# Nanobody recognition of a RelE/StbE family toxin

The target is a bacterial addiction module toxin of the RelE/StbE family.

Target sequence: MIKSFADSETEKIWKGYKSSKLPPEIHKRAFAKLLIINSAEKEDDLRIPPGNKFEHLLGDLKDYYSIRINNQWRIQFKFLNNEAYEVQIVDYH

Starting nanobody, numbered sequentially along the chain: QVQLVESGGGLVQPGRSLRLSCAASGYELKDYSVAWYRQAPGKQRELVASIMRDGSTNYADSVKGRFTISRDNGKNTVYLQMNSLKPEDTAVYYCNVPLPGYWGQGTQVTVSS

Predicted complex (target, then binder):
């Protein structure tokens, strides 16, 4: 279950509003990926569907995970005890 | 008290259609995003379709082109039209309103000859 966001634009998408700072073409897919994060009970739930490209990040982000929206955009978050924190849509260009 | 009630499940032959309904009481769906999930025995829960409050929709690849999510605000109901049903679609289907976090009880869909 999502408990917090790292920025207001990601929270707007989750609430069902449009973001002027994120590309309109990713809004519905980003929302669907947030639904997957919100319903996940354990880390392994995030590996499905395989198009999530679920990964545990490295270095300074070692407490964080990501799943893919498309070739350019991912969602980055902490995940602990079926809860997601600091959820953020990020540009991977 | 807020309740989401799914209906329209049943036993059907492959290739047939069903229409699932998610009706809300004590709560108006018109301003909220709604999702359909399904869970087959021994499998994890899978997101099937979603509709955002602005009417934008998204579908899992496994159902794209066969399933349609829609909303009727006059009836306070969200629908999942399921065409060309396959045995792989057999599951309990759940309606969800992610904010503030309501779930229905589920309705069984069985696709079998």

All structures and binding outcomes here are computed predictions rather than measurements.

## 1. Ser50→Thr

The mutation Ser50→Thr, in the binder's CDR2, is predicted to impair binding severely. In the starting design, the first baseline, Ser50 rests against Phe31 on a target helix, whereas the variant has no reliable bound structure. Threonine keeps the hydroxyl and adds only a methyl branch, which suggests little spare room beside the aromatic ring.

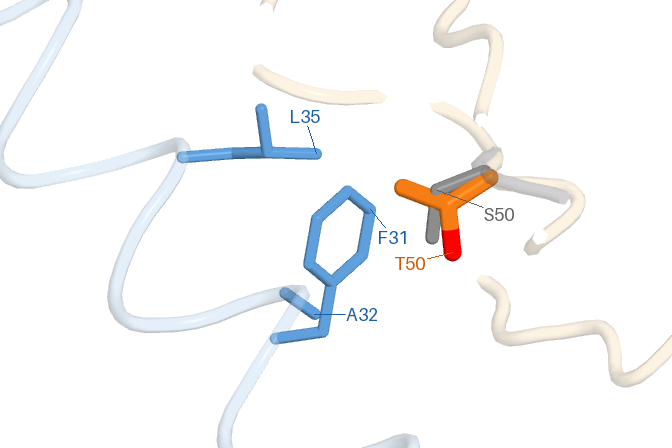
Ser50→Thr beside target Phe31, Ala32 and Leu35, with the old side chain gray, the new one orange and target residues blue. Each close-up shows one of several predicted models, with close polar atoms joined by dashes; the discussion ignores those that don't recur across predictions.

## 2. Asp54→Ile and Thr57→Trp

With the CDR2 mutations Asp54→Ile and Thr57→Trp, the modelled interaction gets much stronger. Asp54 lay against Lys18 in a target loop. Ile54 keeps that contact, adds target Tyr17 and forms a backbone-to-backbone hydrogen bond with target Gly16, while binder Met52 now reaches target His27. Trp57, like the threonine before it, only grazes target Lys28.

Isoleucine plausibly suits the tyrosine ring and the hydrocarbon stem of the lysine, but neither mutation is tested alone, so the credit cannot be assigned. Both enter the baseline.

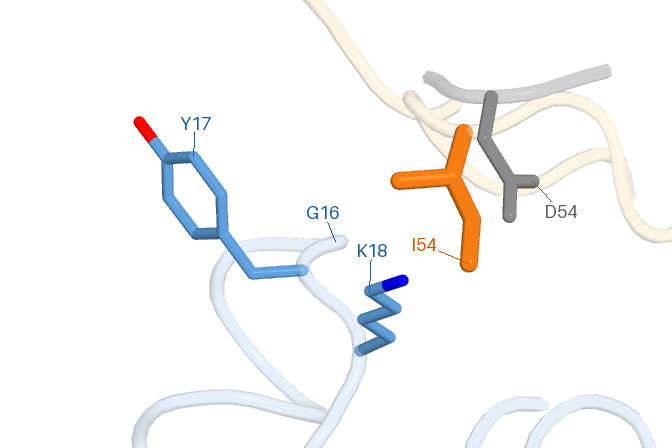
Asp54→Ile with target Gly16, Tyr17 and Lys18.

## 3. Met52→Thr

This variant, carrying Met52→Thr in CDR2, is predicted to bind far worse. The baseline's methionine bridges two parts of the target, touching loop residue Gly16 and helix residues His27, Lys28 and Phe31. With threonine, the complex cannot be placed with confidence. A short, polar branch probably cannot cover the same surface as a long, flexible, nonpolar chain.

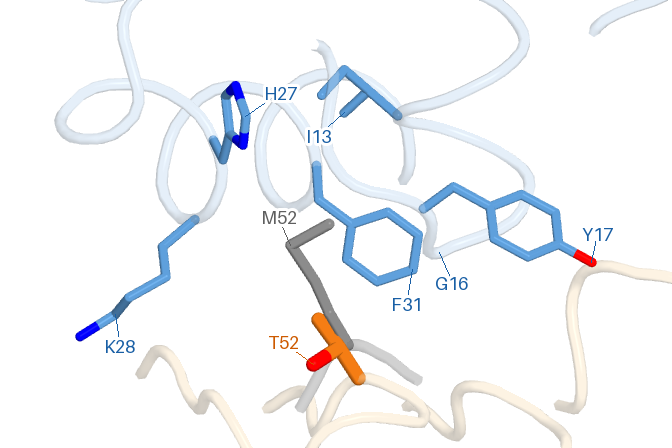
Met52→Thr among target Ile13, Gly16, Tyr17, His27, Lys28 and Phe31.

## 4. Ala35→Asn

Ala35→Asn, in CDR1, makes the modelled interaction much weaker. The binder's alanine meets target Leu35 in a simple hydrophobic contact, and no dependable arrangement emerges for its replacement. Asparagine is larger, and its amide needs hydrogen-bond partners that a leucine side chain cannot supply. Either property could explain the loss.

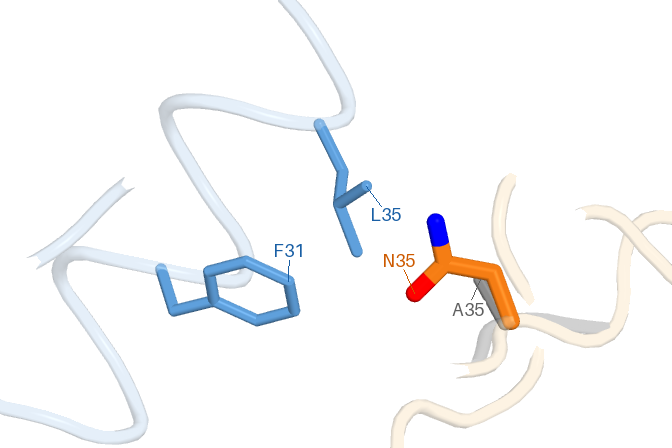
Ala35→Asn, laid onto the baseline's pose, with target Phe31 and Leu35.

## 5. Ser33→Arg

The CDR1 mutation Ser33→Arg is predicted to impair binding greatly. Like binder Ser50, Ser33 sits against target Phe31. Arginine can stack on aromatic rings, but it needs space to do so, and this variant's position on the target is uncertain. The likely difficulty is fitting a long, charged side chain where a very small one lay.

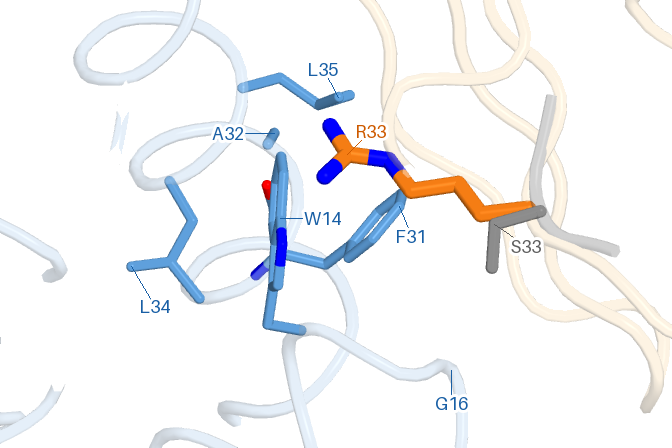
Ser33→Arg, laid onto the baseline's pose, with target Trp14, Gly16, Phe31, Ala32, Leu34 and Leu35.

## 6. Ser33→Tyr

With Ser33→Tyr at the same binder position, predicted binding is again far worse. Tyrosine might seem a natural partner for target Phe31, yet the serine's contact gives way to no well-defined complex. Since a neutral ring fares poorly too, bulk is a better common explanation than charge.

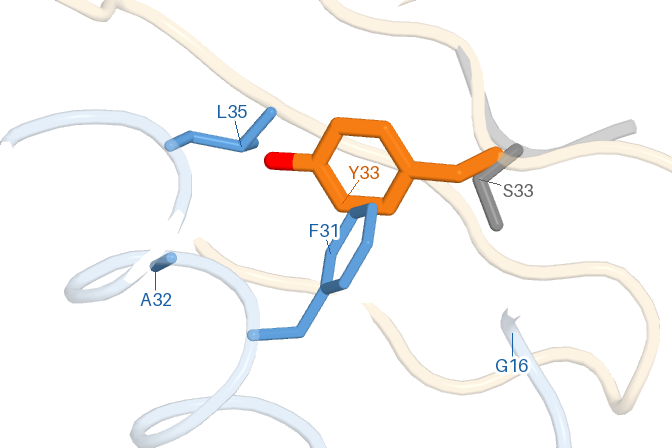
Ser33→Tyr, laid onto the baseline's pose, with target Gly16, Phe31, Ala32 and Leu35.

## 7. Met52→Leu and Leu99→Lys

Combining Met52→Leu in CDR2 with Leu99→Lys in CDR3 weakens the modelled interaction sharply. In the baseline, Met52 spans the target's loop and helix, and Leu99 lies against target Trp14 and Lys15. The variant yields no trustworthy structure. Leucine is branched and has less reach than methionine, while the new lysine could bring a positive charge near target Lys15. Either mutation, or both, may be responsible.

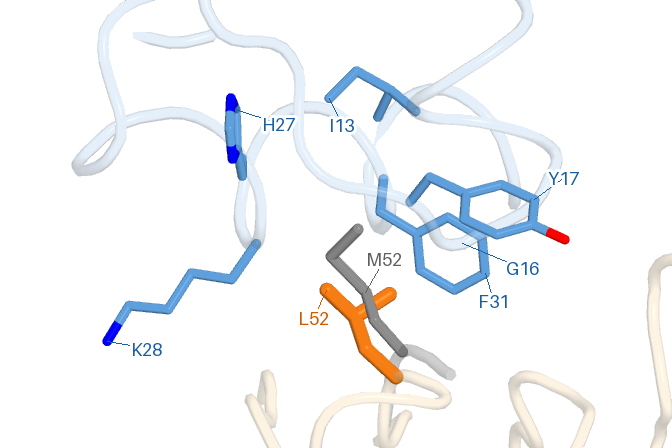
Met52→Leu, laid onto the baseline's pose, with target Ile13, Gly16, Tyr17, His27, Lys28 and Phe31.

## 8. Met52→Ala

Met52→Ala is predicted to impair binding heavily, and it leaves the binding mode unresolved. Alanine is nonpolar and unlikely to clash, but it lacks most of the chain that touched target Gly16, His27, Lys28 and Phe31. Taken with the threonine variant, this suggests that binder position 52 has a space to fill.

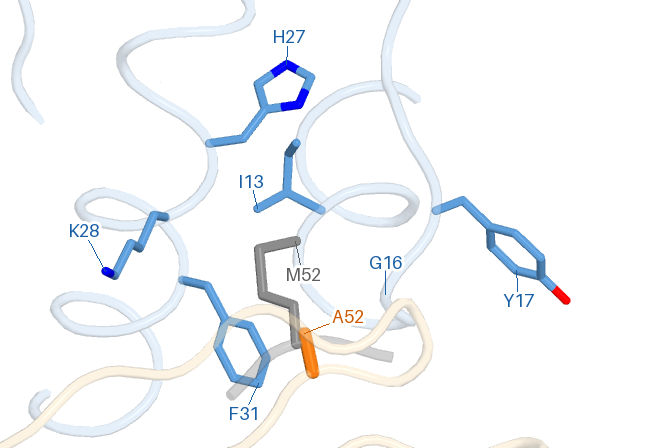
Met52→Ala among target Ile13, Gly16, Tyr17, His27, Lys28 and Phe31.

## 9. Ser50→Arg

The binder with Ser50→Arg is expected to bind much worse. No credible placement is found to replace the one in which the serine meets target Phe31. Crowding would account for both this result and the threonine one. Arginine also brings positive charge to a target helix that already carries Lys28 and Arg29.

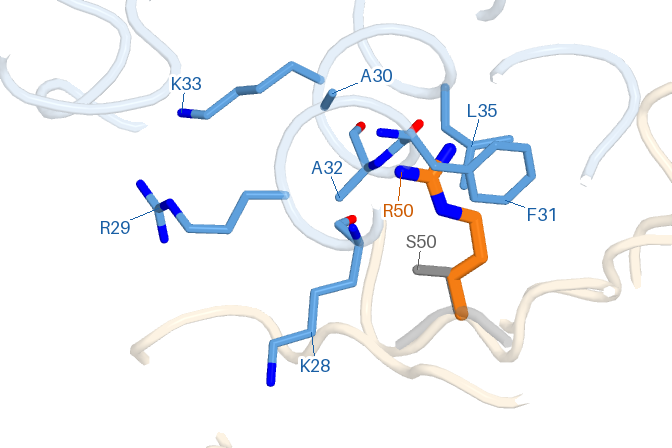
Ser50→Arg, laid onto the baseline's pose, with target Lys28, Arg29, Ala30, Phe31, Ala32, Lys33 and Leu35.

## 10. Tyr59→Leu

Tyr59→Leu, in CDR2, is predicted to improve binding. Neither side chain touches the target consistently, and the backbone hydrogen bond between binder Ile54 and target Gly16 disappears. The contacts therefore do not explain the gain, though they imply that this bond is dispensable. Leu59 joins the baseline.

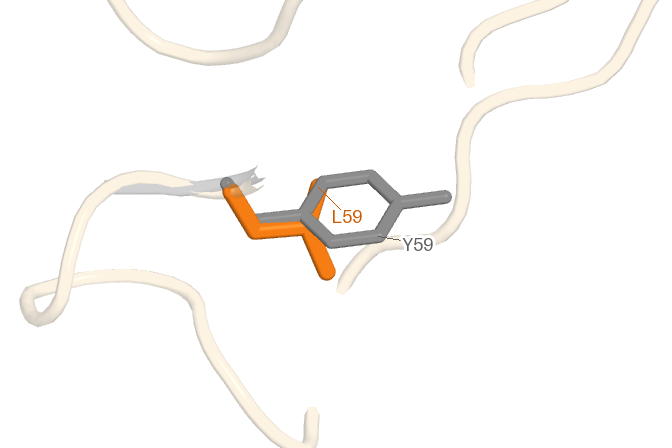
Tyr59→Leu, with no target residue close enough to be drawn.

## 11. Asn58→Asp

The modelled interaction gets stronger with Asn58→Asp in CDR2. Asn58 lay against target Lys28 and Ala32. Aspartate keeps both contacts and also reaches target Arg29, forming a salt bridge. Because the amide and the carboxylate are nearly the same shape, the benefit most likely comes from placing negative charge at this basic stretch of helix without disturbing the fit. The mutation is carried forward.

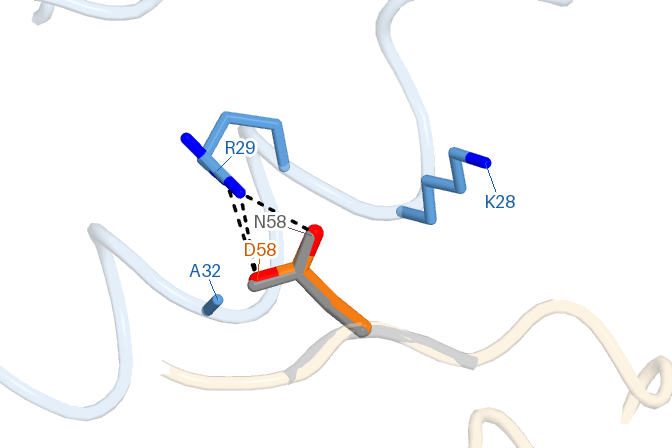
Asn58→Asp with target Lys28, Arg29 and Ala32.

## 12. Arg53→Trp

Arg53→Trp, also in CDR2, is predicted to bind far worse than the baseline. Arg53 lies along target Gly16 and Tyr17 and hydrogen-bonds to the tyrosine. Tryptophan touches the same residues but bonds instead to the backbone of target Lys15 and Gly16. Elsewhere, binder Asp61 gains a salt bridge with target Arg29, and binder Met52 loses target His27.

The rigid indole may shift CDR2 enough that the new polar contacts cannot repay those lost, although the contacts alone do not account for so large a drop.

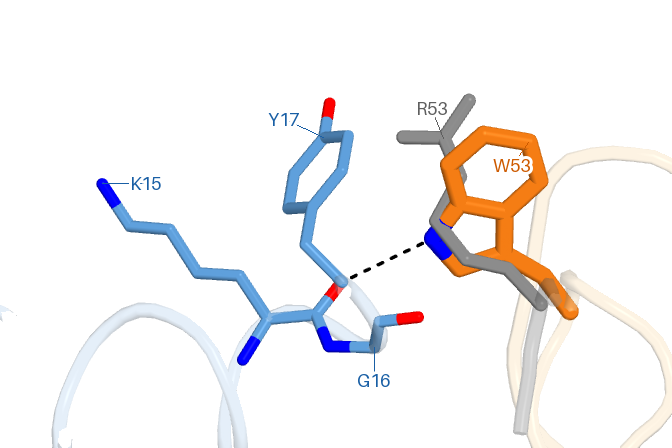
Arg53→Trp with target Lys15, Gly16 and Tyr17.

## 13. Arg53→Gly and Asp58→Thr

Together, Arg53→Gly and Asp58→Thr are predicted to impair binding severely, and the variant has no convincing bound arrangement. Glycine removes the side chain that bonded to target Tyr17, and threonine removes the charge that paired with target Arg29. CDR2 thus gives up polar links to both the loop and the helix, but their separate costs are unknown.

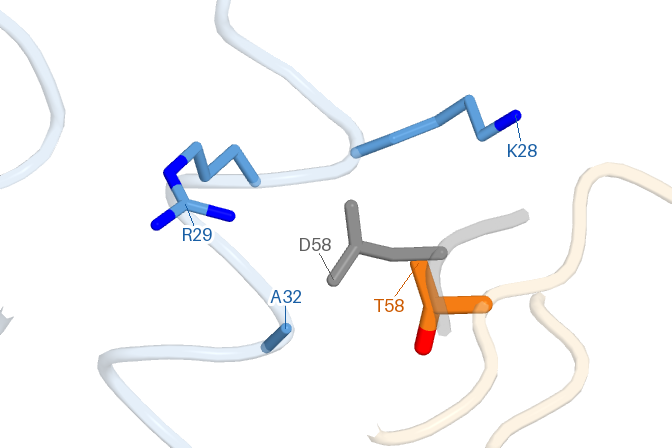
Asp58→Thr with target Lys28, Arg29 and Ala32.

## 14. Ser33→Val

Ser33→Val leaves the modelled interaction much weaker. Valine is a modest enlargement and should be chemically compatible with target Phe31, the serine's neighbour, yet the complex is again poorly defined. Arginine, tyrosine and valine differ widely, but all are bigger than serine, pointing to a tight size limit in this part of CDR1. A role for the serine's own hydroxyl remains possible.

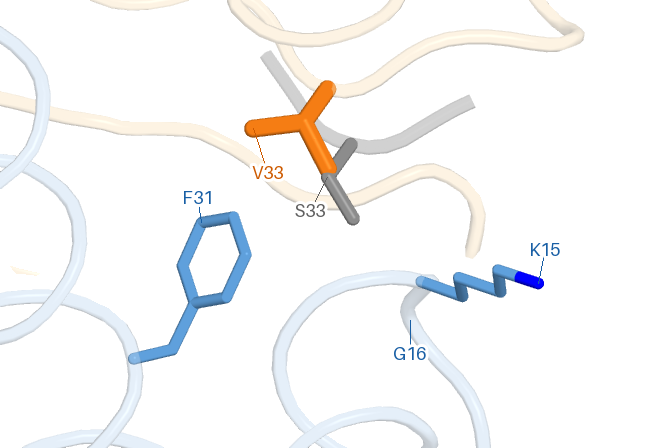
Ser33→Val with target Lys15, Gly16 and Phe31.

## 15. Leu99→Val

Predicted binding is essentially unchanged by Leu99→Val in CDR3. The shorter side chain still meets target Trp14 but no longer reaches target Lys15. The lysine contact therefore seems to contribute little, and a smaller hydrophobic group appears sufficient against the indole. With no clear gain, the baseline keeps Leu99.

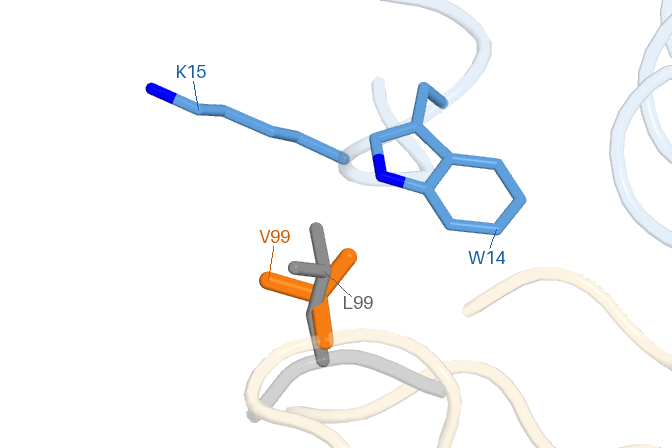
Leu99→Val with target Trp14 and Lys15.

## 16. Pro98→Leu

The neighbouring CDR3 mutation Pro98→Leu is predicted to impair binding greatly. Proline rests on target Trp14 and Leu35, and leucine keeps both while adding target Phe31, so contacts alone do not explain the loss. Proline restricts the backbone and may hold this short loop in a useful shape. Alternatively, leucine may crowd the already snug surroundings of the phenylalanine.

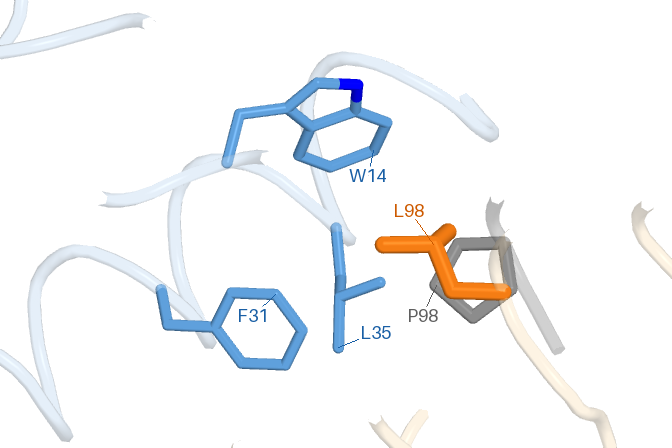
Pro98→Leu with target Trp14, Phe31 and Leu35.

## 17. Arg53→Gly and Leu99→Gly

A variant with both Arg53→Gly and Leu99→Gly is predicted to bind far worse. Gly53 only brushes target Gly16, without the arginine's hold on target Tyr17, and Gly99 keeps no lasting contact with target Trp14 or Lys15. Binder framework residue Gln44 also loses its hydrogen bond to the backbone of target Asp45. Lost packing and looser loops are both plausible causes, and neither mutation can be singled out.

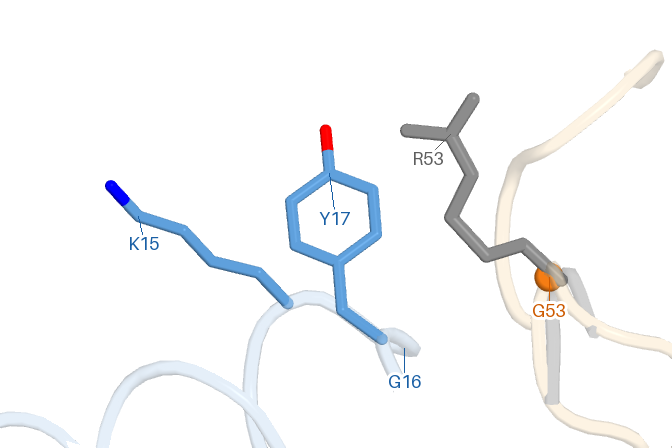
Arg53→Gly with target Lys15, Gly16 and Tyr17.

## What the predictions favor

The best design is variant 11, which carries Asp54→Ile, Thr57→Trp, Asn58→Asp and Tyr59→Leu. It is predicted to bind far better than the starting nanobody, with a confidently modelled interface.

Final sequence: QVQLVESGGGLVQPGRSLRLSCAASGYELKDYSVAWYRQAPGKQRELVASIMRIGSWDLADSVKGRFTISRDNGKNTVYLQMNSLKPEDTAVYYCNVPLPGYWGQGTQVTVSS

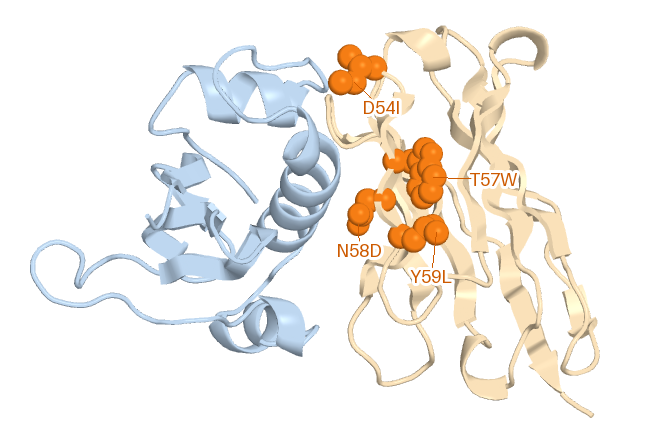
The final complex, with the target pale blue, the binder pale orange and the side chains that differ from the start as orange spheres.

Against target Phe31 and Leu35, the predictions favor small binder side chains: Ser33, Ala35 and Ser50. Binder position 52 instead calls for the long, flexible methionine, which links that helix to the loop at target Gly16. In CDR3, the preference is for proline at 98 and a hydrophobic residue at 99, either leucine or valine, against target Trp14.

The target's Tyr17 and Lys18 are well matched by binder Arg53, with its hydrogen bond to the tyrosine, and by Ile54, whose predicted benefit is seen only together with Trp57. Target Arg29 favors a negative charge at binder position 58. Leucine is preferred to tyrosine at binder position 59, for no evident reason at the interface.

The binder's framework also takes part, though it is untested by mutation. Its Leu47 covers target Ala32, Leu35 and Ile36, while its Tyr37 and Gln44 hydrogen-bond to the backbone of target Leu35 and Asp45, respectively. Binder Lys64 remains near the like-charged target Arg29, a possible liability.

The predictions argue against enlarging binder positions 33, 35 and 50, shortening Met52, exchanging Arg53 for tryptophan or Pro98 for leucine, and stripping contact side chains in pairs. On this target, they favor a close match of size and charge over simply adding contacts.